Client: How can a small helical binder cover an exposed hydrophobic patch while accommodating the charges around it? My target is a GntR family transcriptional regulator from Enterobacteriaceae.

Target: MEQILTKRRYFDIGLQIEELLYSGVFKAGERLPAERELSERFQTSRTTIREAIIMLELKGVVEVKQGAGTYFIDSLEKNQSKSALALLRHWPL

Starting binder, 66 residues: MSAMERFDRISEELIEEYGEDAIPVVPMAMELVREDGLSDEEIDRLMRRVTRIVERLAAERAAAQQ

Computed backbone of the complex, before any changes:
Amino acid sequence: MEQILTKRRYFDIGLQIEELLYSGVFKAGERLPAERELSERFQTSRTTIREAIIMLELKGVVEVKQGAGTYFIDSLEKNQSKSALALLRHWPL
Amino acid sequence: MSAMERFDRISEELIEEYGEDAIPVVPMAMELVREDGLSDEEIDRLMRRVTRIVERLAAERAAAQQ
């Protein structure tokens, strides 16, 4: 039971971090808190934080720069200018 | 060759070449592709992120073993 909950925590934690990033507290290009600080804030292991960050990096929400840290990438403008507008204007229904 | 076919091929190559460093990343990426209905451009962009992350993890492992 505990191992199953731990393995799913990265997904839940990743969504919580994403929610925080898009809440308006962070600006595009801003550096996230270090993994140790994130693990303390979300009351989880550093390994879980690391996995959550990989998930966010795959989604394009953050970028990890080796030796420098993790940075918030606000991609809403790019999505809104292309895919969101295409969905609103040319939805094939 | 479609972007999805390229993604599948490169994912297999990454797992074969990088082993443990690809295993935590490729399944996450596959889940994102299945759930989001990504365009060809978005799939290609995701593939580049996967490759970059796997290469970074492999470099970190190599450095830690020295």
């Amino acid at each position: 039971m505990e191992q199953i909950l731990t393995k799913r925590r990265y997904f839940d934690i990743g969504l919580q971090i994403e929610e925080l990033l898009y809440s308006g507290v962070f600006k595009a290009g801003e550096r996230l808190p270090a993994e140790r600080e994130l693990s303390e804030r979300f009351q989880t292991s550093r390994t879980t934080i690391r996995e959550a960050i990989i998930m966010l990096e795959l989604k394009g929400v953050v970028e990890v720069k080796q030796g420098a840290g993790t940075y918030f990438i606000d991609s809403l403008e790019k999505n809104q200018s292309k895919s969101a507008l295409a969905l609103l204007r040319h939805w094939p229904l | 060759m479609s972007a999805m076919e390229r993604f599948d091929r490169i994912s297999e190559e990454l797992i074969e070449e990088y082993g443990e460093d690809a295993i935590p990343v490729v399944p996450m990426a596959m889940e994102l592709v299945r759930e989001d209905g990504l365009s060809d451009e978005e799939i290609d962009r995701l593939m580049r992120r996967v490759t970059r992350i796997v290469e970074r993890l492999a470099a970190e492992r190599a450095a830690a073993q020295q």

Consultant: The binder's second and third helices face the target's Ile54, Met55 and Leu58, bordered by Glu51, Glu57 and Lys59. Every structure and outcome here is computed, with no laboratory measurement behind it.

Client: The first candidate changes binder Val25 to Leu, Met28 to Trp and Arg49 to Thr. Val25 and Met28 touch the patch, and Arg49 hydrogen-bonds to target Leu58's backbone. Does this favour binding?

Consultant: It is predicted to disfavour it. The binder shifts, Leu25 and Trp28 turn toward target Trp91, and the Arg49 hydrogen bond disappears. Tryptophan may be too bulky for methionine's place.

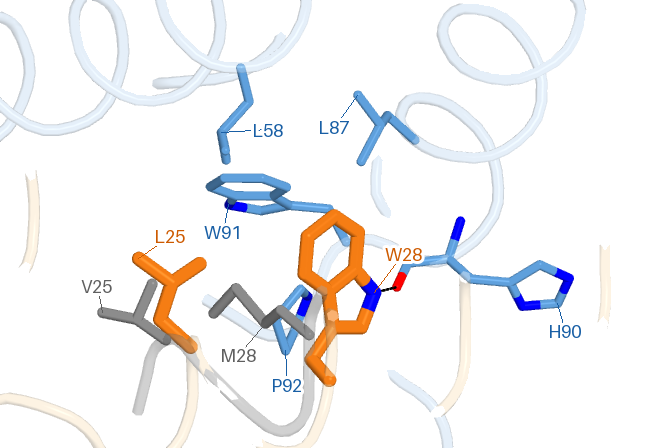
Met28 to Trp and Val25 to Leu near target Leu58 and Trp91, with old side chains gray, new ones orange and target residues blue. Only one of the repeated predictions is pictured each time, with dashes for its possible hydrogen bonds; the text counts only contacts that most of the models share.

Client: What do Met28 to Ile and Thr51 to Val do to the complex? Met28 touches target Tyr10, Glu51, Ile54, Met55 and Leu58; Thr51 has no steady partner.

Consultant: They are predicted to strengthen it, giving a new parent sequence. Ile28 keeps those partners, binder Leu32 gains target Met55, and Val51 stays uninvolved. Isoleucine's stiffer, branched shape may fit better, though neither mutation is isolated.

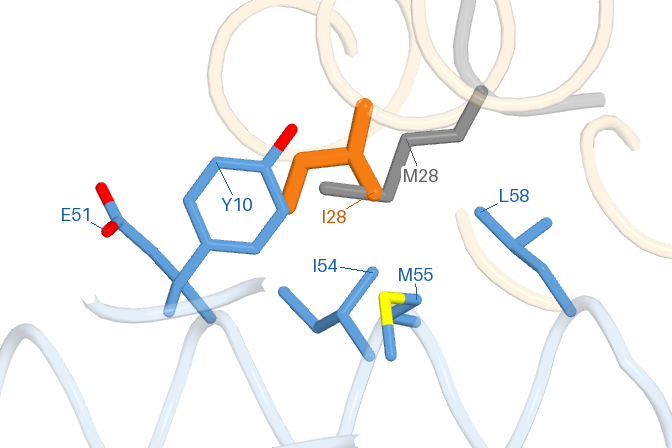
Met28 to Ile among target Tyr10, Glu51, Ile54, Met55 and Leu58.

Client: Binder Leu46 and Val50 both touch target Leu58. Are Leu46 to Asp and Val50 to Ile expected to enhance or reduce affinity?

Consultant: They are expected to reduce it sharply. Ile50 keeps the contact, but Asp46 only grazes it. Placing a charge beside a hydrophobic side chain probably costs too much.

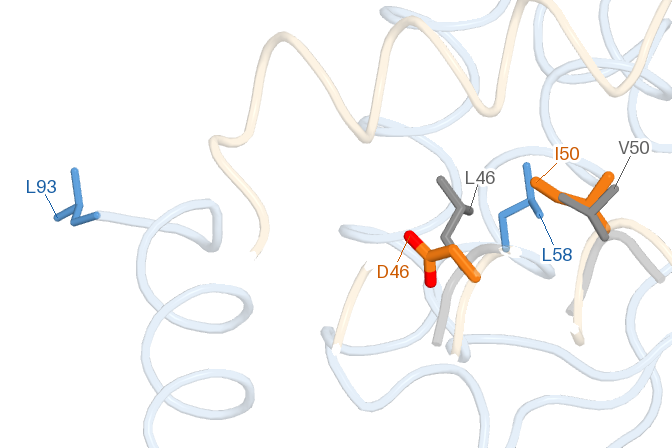
Leu46 to Asp and Val50 to Ile near target Leu58.

Client: What's the outcome of Arg49 to Ile with Ile53 to Lys? Arg49 bonds to target Leu58's backbone; Ile53 lies against target Glu57 and Leu58.

Consultant: A predicted reduction in binding. Lys53 forms a salt bridge with Glu57 but leaves Leu58, and Ile49 cannot supply arginine's hydrogen bond. The new charge pair apparently doesn't repay those losses.

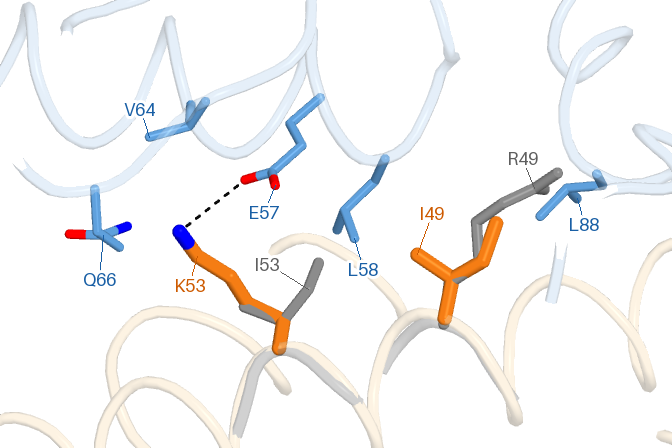
Arg49 to Ile and Ile53 to Lys near target Glu57 and Leu58.

Client: Do Ile28 to Thr and Leu32 to Tyr tighten the hold? Ile28 spans the patch, and Leu32 meets target Met55, Leu58 and Lys59.

Consultant: No, predicted binding gets much weaker. Tyr32 keeps those partners, but Thr28 loses target Tyr10, Glu51 and Ile54. Threonine is branched like isoleucine, yet probably too small and polar.

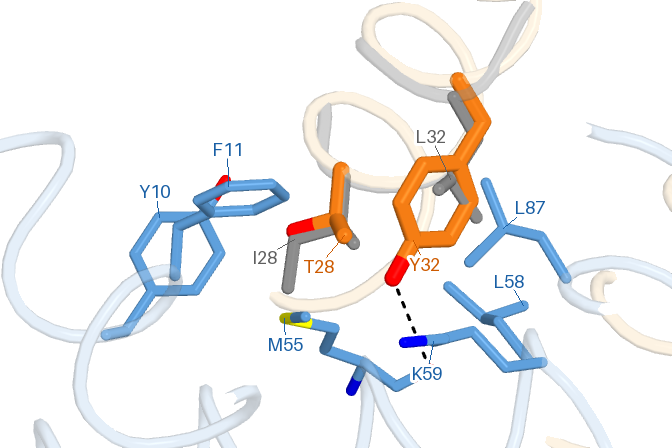
Ile28 to Thr and Leu32 to Tyr near target Tyr10, Met55 and Leu58.

Client: Would Val25 to Phe, Arg49 to Gly and Arg56 to Met be preferred over the parent sequence? Val25 touches target Ile54 and Leu58, Arg49 holds Leu58's backbone, and Arg56 pairs with target Glu57.

Consultant: No, the parent sequence is predicted to bind far better. The candidate has no reliable placement, so its contacts are unknown. Removing both arginines' polar links is a plausible cause.

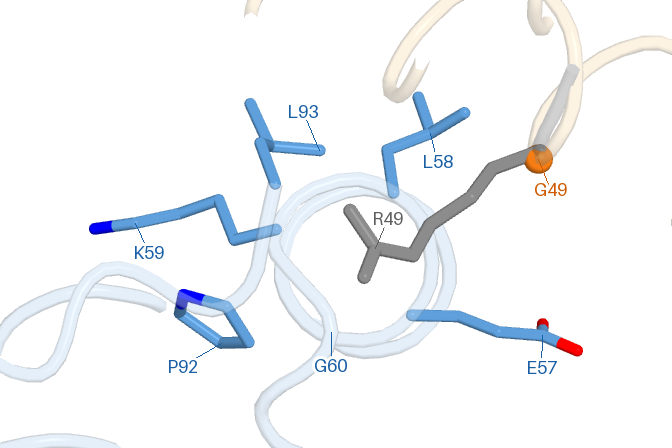
Arg49 to Gly, overlaid on the parent pose near target Glu57, Leu58 and Gly60.

Client: Comment on Ile28 to Leu, Glu35 to Gln and Asp36 to Leu. Ile28 covers the patch, Glu35 pairs with target Arg8, and Asp36 brushes target Trp91.

Consultant: Together they disfavour modelled binding. Leu28 retains only target Tyr10 and Ile54, and neutral Gln35 gives up the salt bridge. Leucine matches isoleucine's size, so branching may matter.

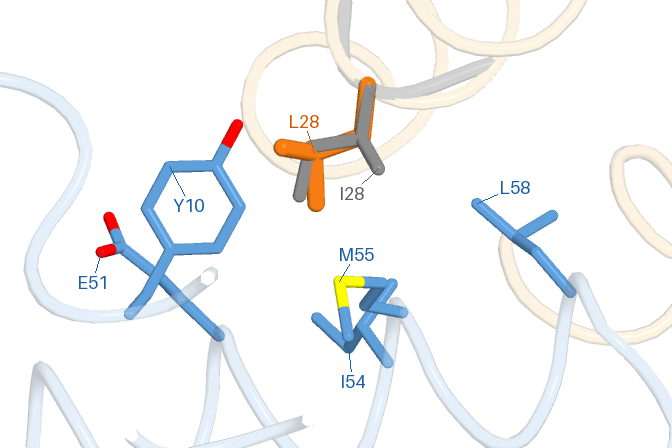
Ile28 to Leu near target Tyr10, Ile54 and Met55.

Client: What do Arg49 to Leu and Arg56 to Phe do to the complex? These replace the links to the target's Leu58 backbone and Glu57.

Consultant: They weaken it greatly in the prediction, leaving no trustworthy arrangement. Hydrophobic side chains can make neither link, which suggests at least one arginine matters.

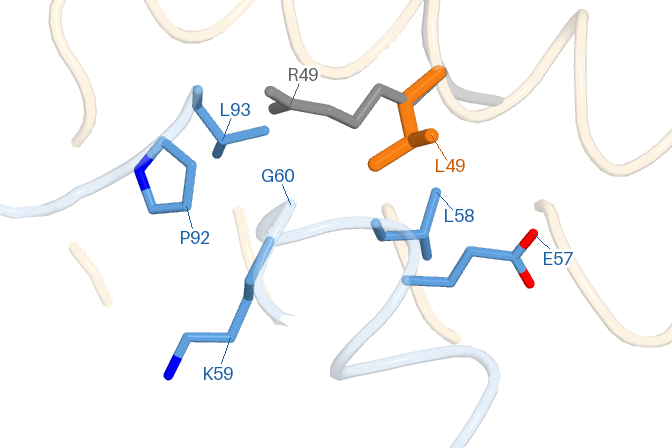
Arg49 to Leu, overlaid on the parent pose near target Leu58 and Gly60.

Client: Are Leu32 to Tyr, Arg49 to Trp and Glu60 to His expected to enhance affinity? Leu32 and Arg49 flank target Leu58, and Glu60 touches target Gln66.

Consultant: They are expected to reduce it greatly, and the binder's position becomes uncertain. Two large rings may crowd Leu58, but no contacts can confirm that.

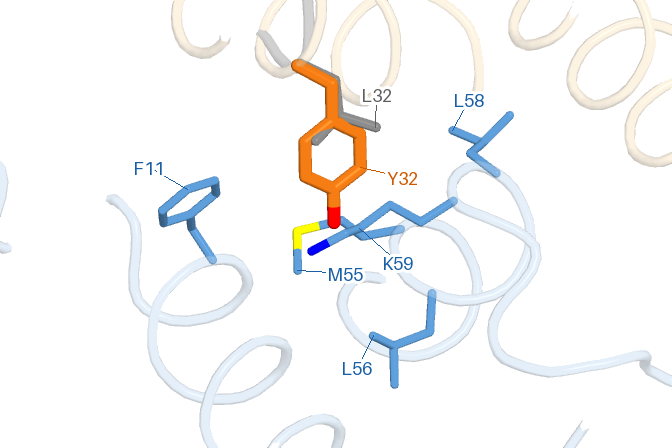
Leu32 to Tyr, overlaid on the parent pose near target Met55, Leu58 and Lys59.

Client: What's the outcome of Leu38 to Val with Arg45 to Tyr? Leu38, in a loop, touches target Trp91; Arg45 has no regular partner.

Consultant: No meaningful shift in predicted binding, so the parent sequence stays. Val38 loses Trp91, and Tyr45 skims target Ser83 and Ala84. These positions seem peripheral.

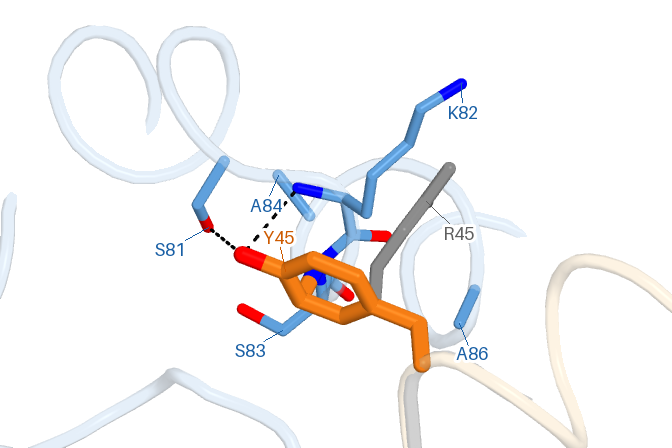
Arg45 to Tyr near target Ser83 and Ala84.

Client: Do Pro27 to Arg and Asp36 to Glu strengthen the hold? Pro27 makes no lasting contact, and Asp36 just reaches target Trp91.

Consultant: Yes, predicted binding strengthens, and this becomes the parent sequence. Arg27 forms a salt bridge with target Glu51, binder Glu31 settles against target Tyr10, and Glu36 has no steady partner. The charge pair may help, as may removing proline from a helix.

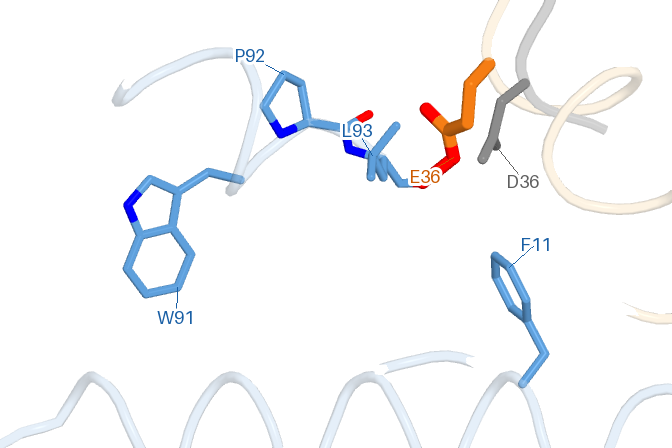
Asp36 to Glu near target Phe11 and Trp91.

Client: Would Glu31 to Asp with Glu35 to Ile be preferred? Glu31 hydrogen-bonds to target Tyr10, and Glu35 pairs with target Arg8.

Consultant: No, neither version is predicted to bind better, so the parent sequence stands. Asp31 keeps the hydrogen bond and takes over Arg8, while Ile35 meets target Phe11. The salt bridge seems simply to change hands.

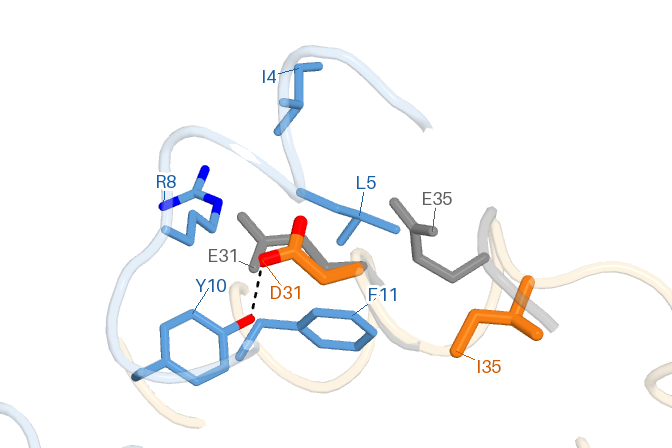
Glu31 to Asp and Glu35 to Ile near target Arg8, Tyr10 and Phe11.

Client: Do Ile28 to Leu and Glu42 to Met favour binding? Ile28 sits centrally on the patch; Glu42 has no stable contact.

Consultant: They strongly disfavour it in the prediction. Met42 finds target Leu88, but Leu28 again loses target Met55 and Leu58, supporting the idea that shape matters here.

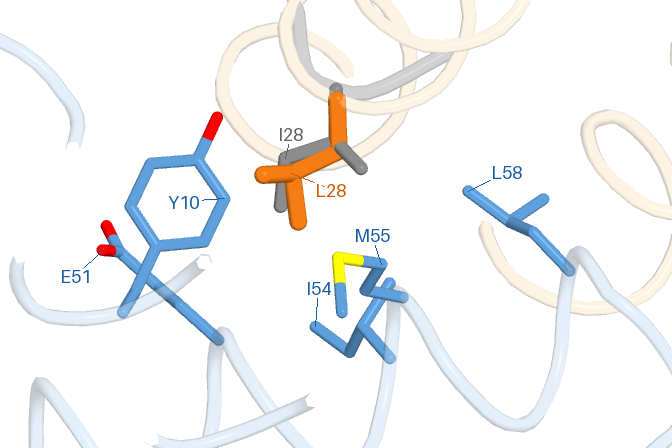
Ile28 to Leu among target Tyr10, Ile54, Met55 and Leu58.

Client: What do Ile28 to Thr and Glu60 to Asp do to the complex? Ile28 reaches from target Tyr10 to Leu58, and Glu60 rests against target Gln66.

Consultant: They are predicted to weaken it greatly. Thr28 loses target Glu51 and Ile54, shorter Asp60 hardly reaches Gln66, and binder Glu31 lets go of Tyr10. Threonine again seems to underfill the site.

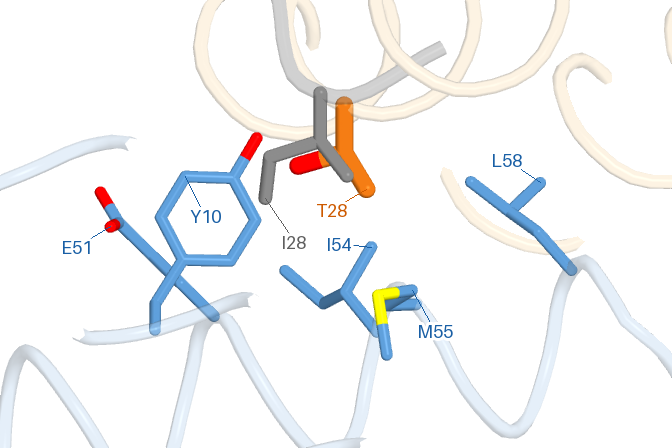
Ile28 to Thr near target Tyr10, Glu51 and Ile54.

Client: Are Glu31 to Asp, Val50 to Ala and Val54 to Ala expected to enhance affinity? Glu31 bonds to target Tyr10, Val50 touches target Leu58, and Val54 has no steady partner.

Consultant: They are expected to enhance it, and form the new parent sequence. Asp31 engages target Arg8, Tyr10 and Phe11. Ala50 only grazes Leu58, while binder Leu32 gains Phe11 and Arg49 gains target Gly60. Smaller side chains may let the helices settle; Asp31 brought no gain alongside Ile35, so it cannot take sole credit.

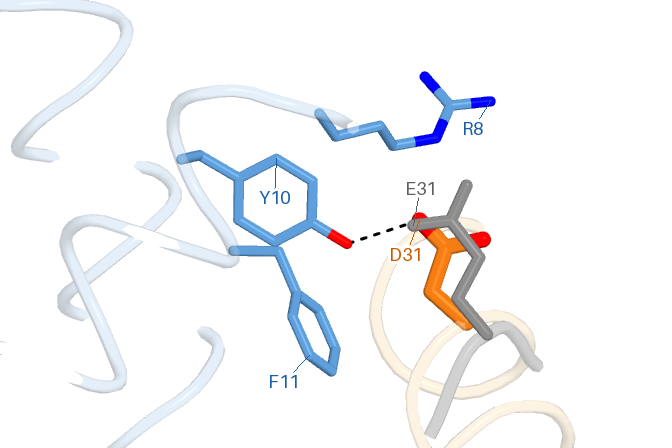
Glu31 to Asp near target Arg8, Tyr10 and Phe11.

Client: What's the outcome of Ile10 to Leu, Pro24 to Arg and Leu32 to Ile? Only Leu32 makes steady contacts, with target Phe11, Met55, Leu58 and Lys59.

Consultant: No real change in predicted binding, and the parent sequence remains. Ile32 loses Phe11, while Arg24 pairs with target Glu51. That acid already has binder Arg27, so another partner may add little.

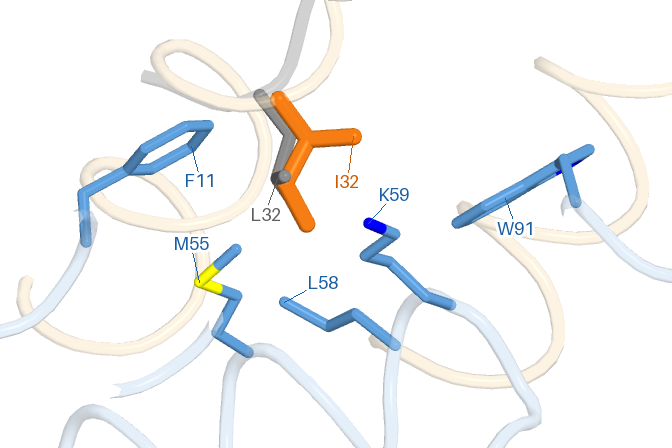
Leu32 to Ile near target Phe11, Met55, Leu58 and Lys59.

Client: Do Leu32 to Gln, Ala50 to Ser and Arg56 to Tyr strengthen the hold? Leu32 covers target Phe11 and Met55, Ala50 brushes target Leu58, and Arg56 pairs with target Glu57.

Consultant: No, predicted binding weakens. Gln32 trades hydrophobic contacts for a hydrogen bond to Met55's backbone, and Tyr56 touches target Val64 and Gln66 without the salt bridge. Both exchanges probably cost more than they return.

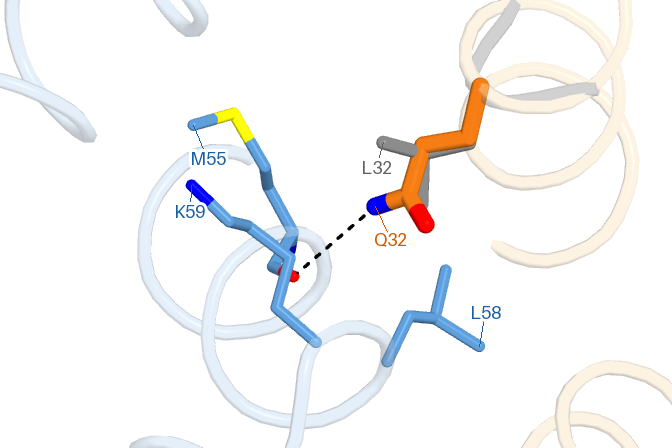
Leu32 to Gln near target Met55, Leu58 and Lys59.

Client: Which design is best overall?

Consultant: The one carrying Pro27 to Arg, Met28 to Ile, Glu31 to Asp, Asp36 to Glu, Val50 to Ala, Thr51 to Val and Val54 to Ala. It is predicted to bind far better than the start, with a confidently modelled interface.

Final binder: MSAMERFDRISEELIEEYGEDAIPVVRIAMDLVREEGLSDEEIDRLMRRAVRIAERLAAERAAAQQ

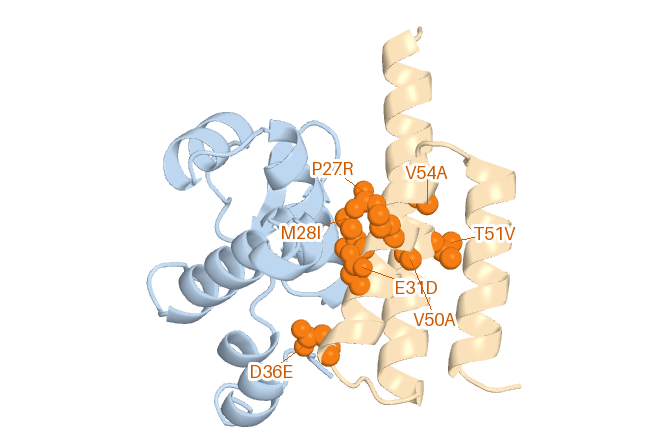
The final complex, with the target pale blue, the binder pale orange and mutated side chains as orange spheres.

Client: So what does this target want?

Consultant: The predictions favour a closely fitted hydrophobic centre: binder Ile28 across target Ile54, Met55 and Leu58, with leucine or isoleucine at 32, and Leu46 and Ile53 around Leu58. At the rim, they favour binder Arg27 for target Glu51, Asp31 for target Arg8 and Tyr10, Arg49 for Leu58's backbone, and Arg56 for target Glu57. Binder position 50 can be as small as alanine.

Mutations came in groups, so individual blame is uncertain, but the predictions argue against leucine, threonine or tryptophan at binder position 28, tyrosine or glutamine at 32, an acid at 46, and replacing Arg49 or Arg56.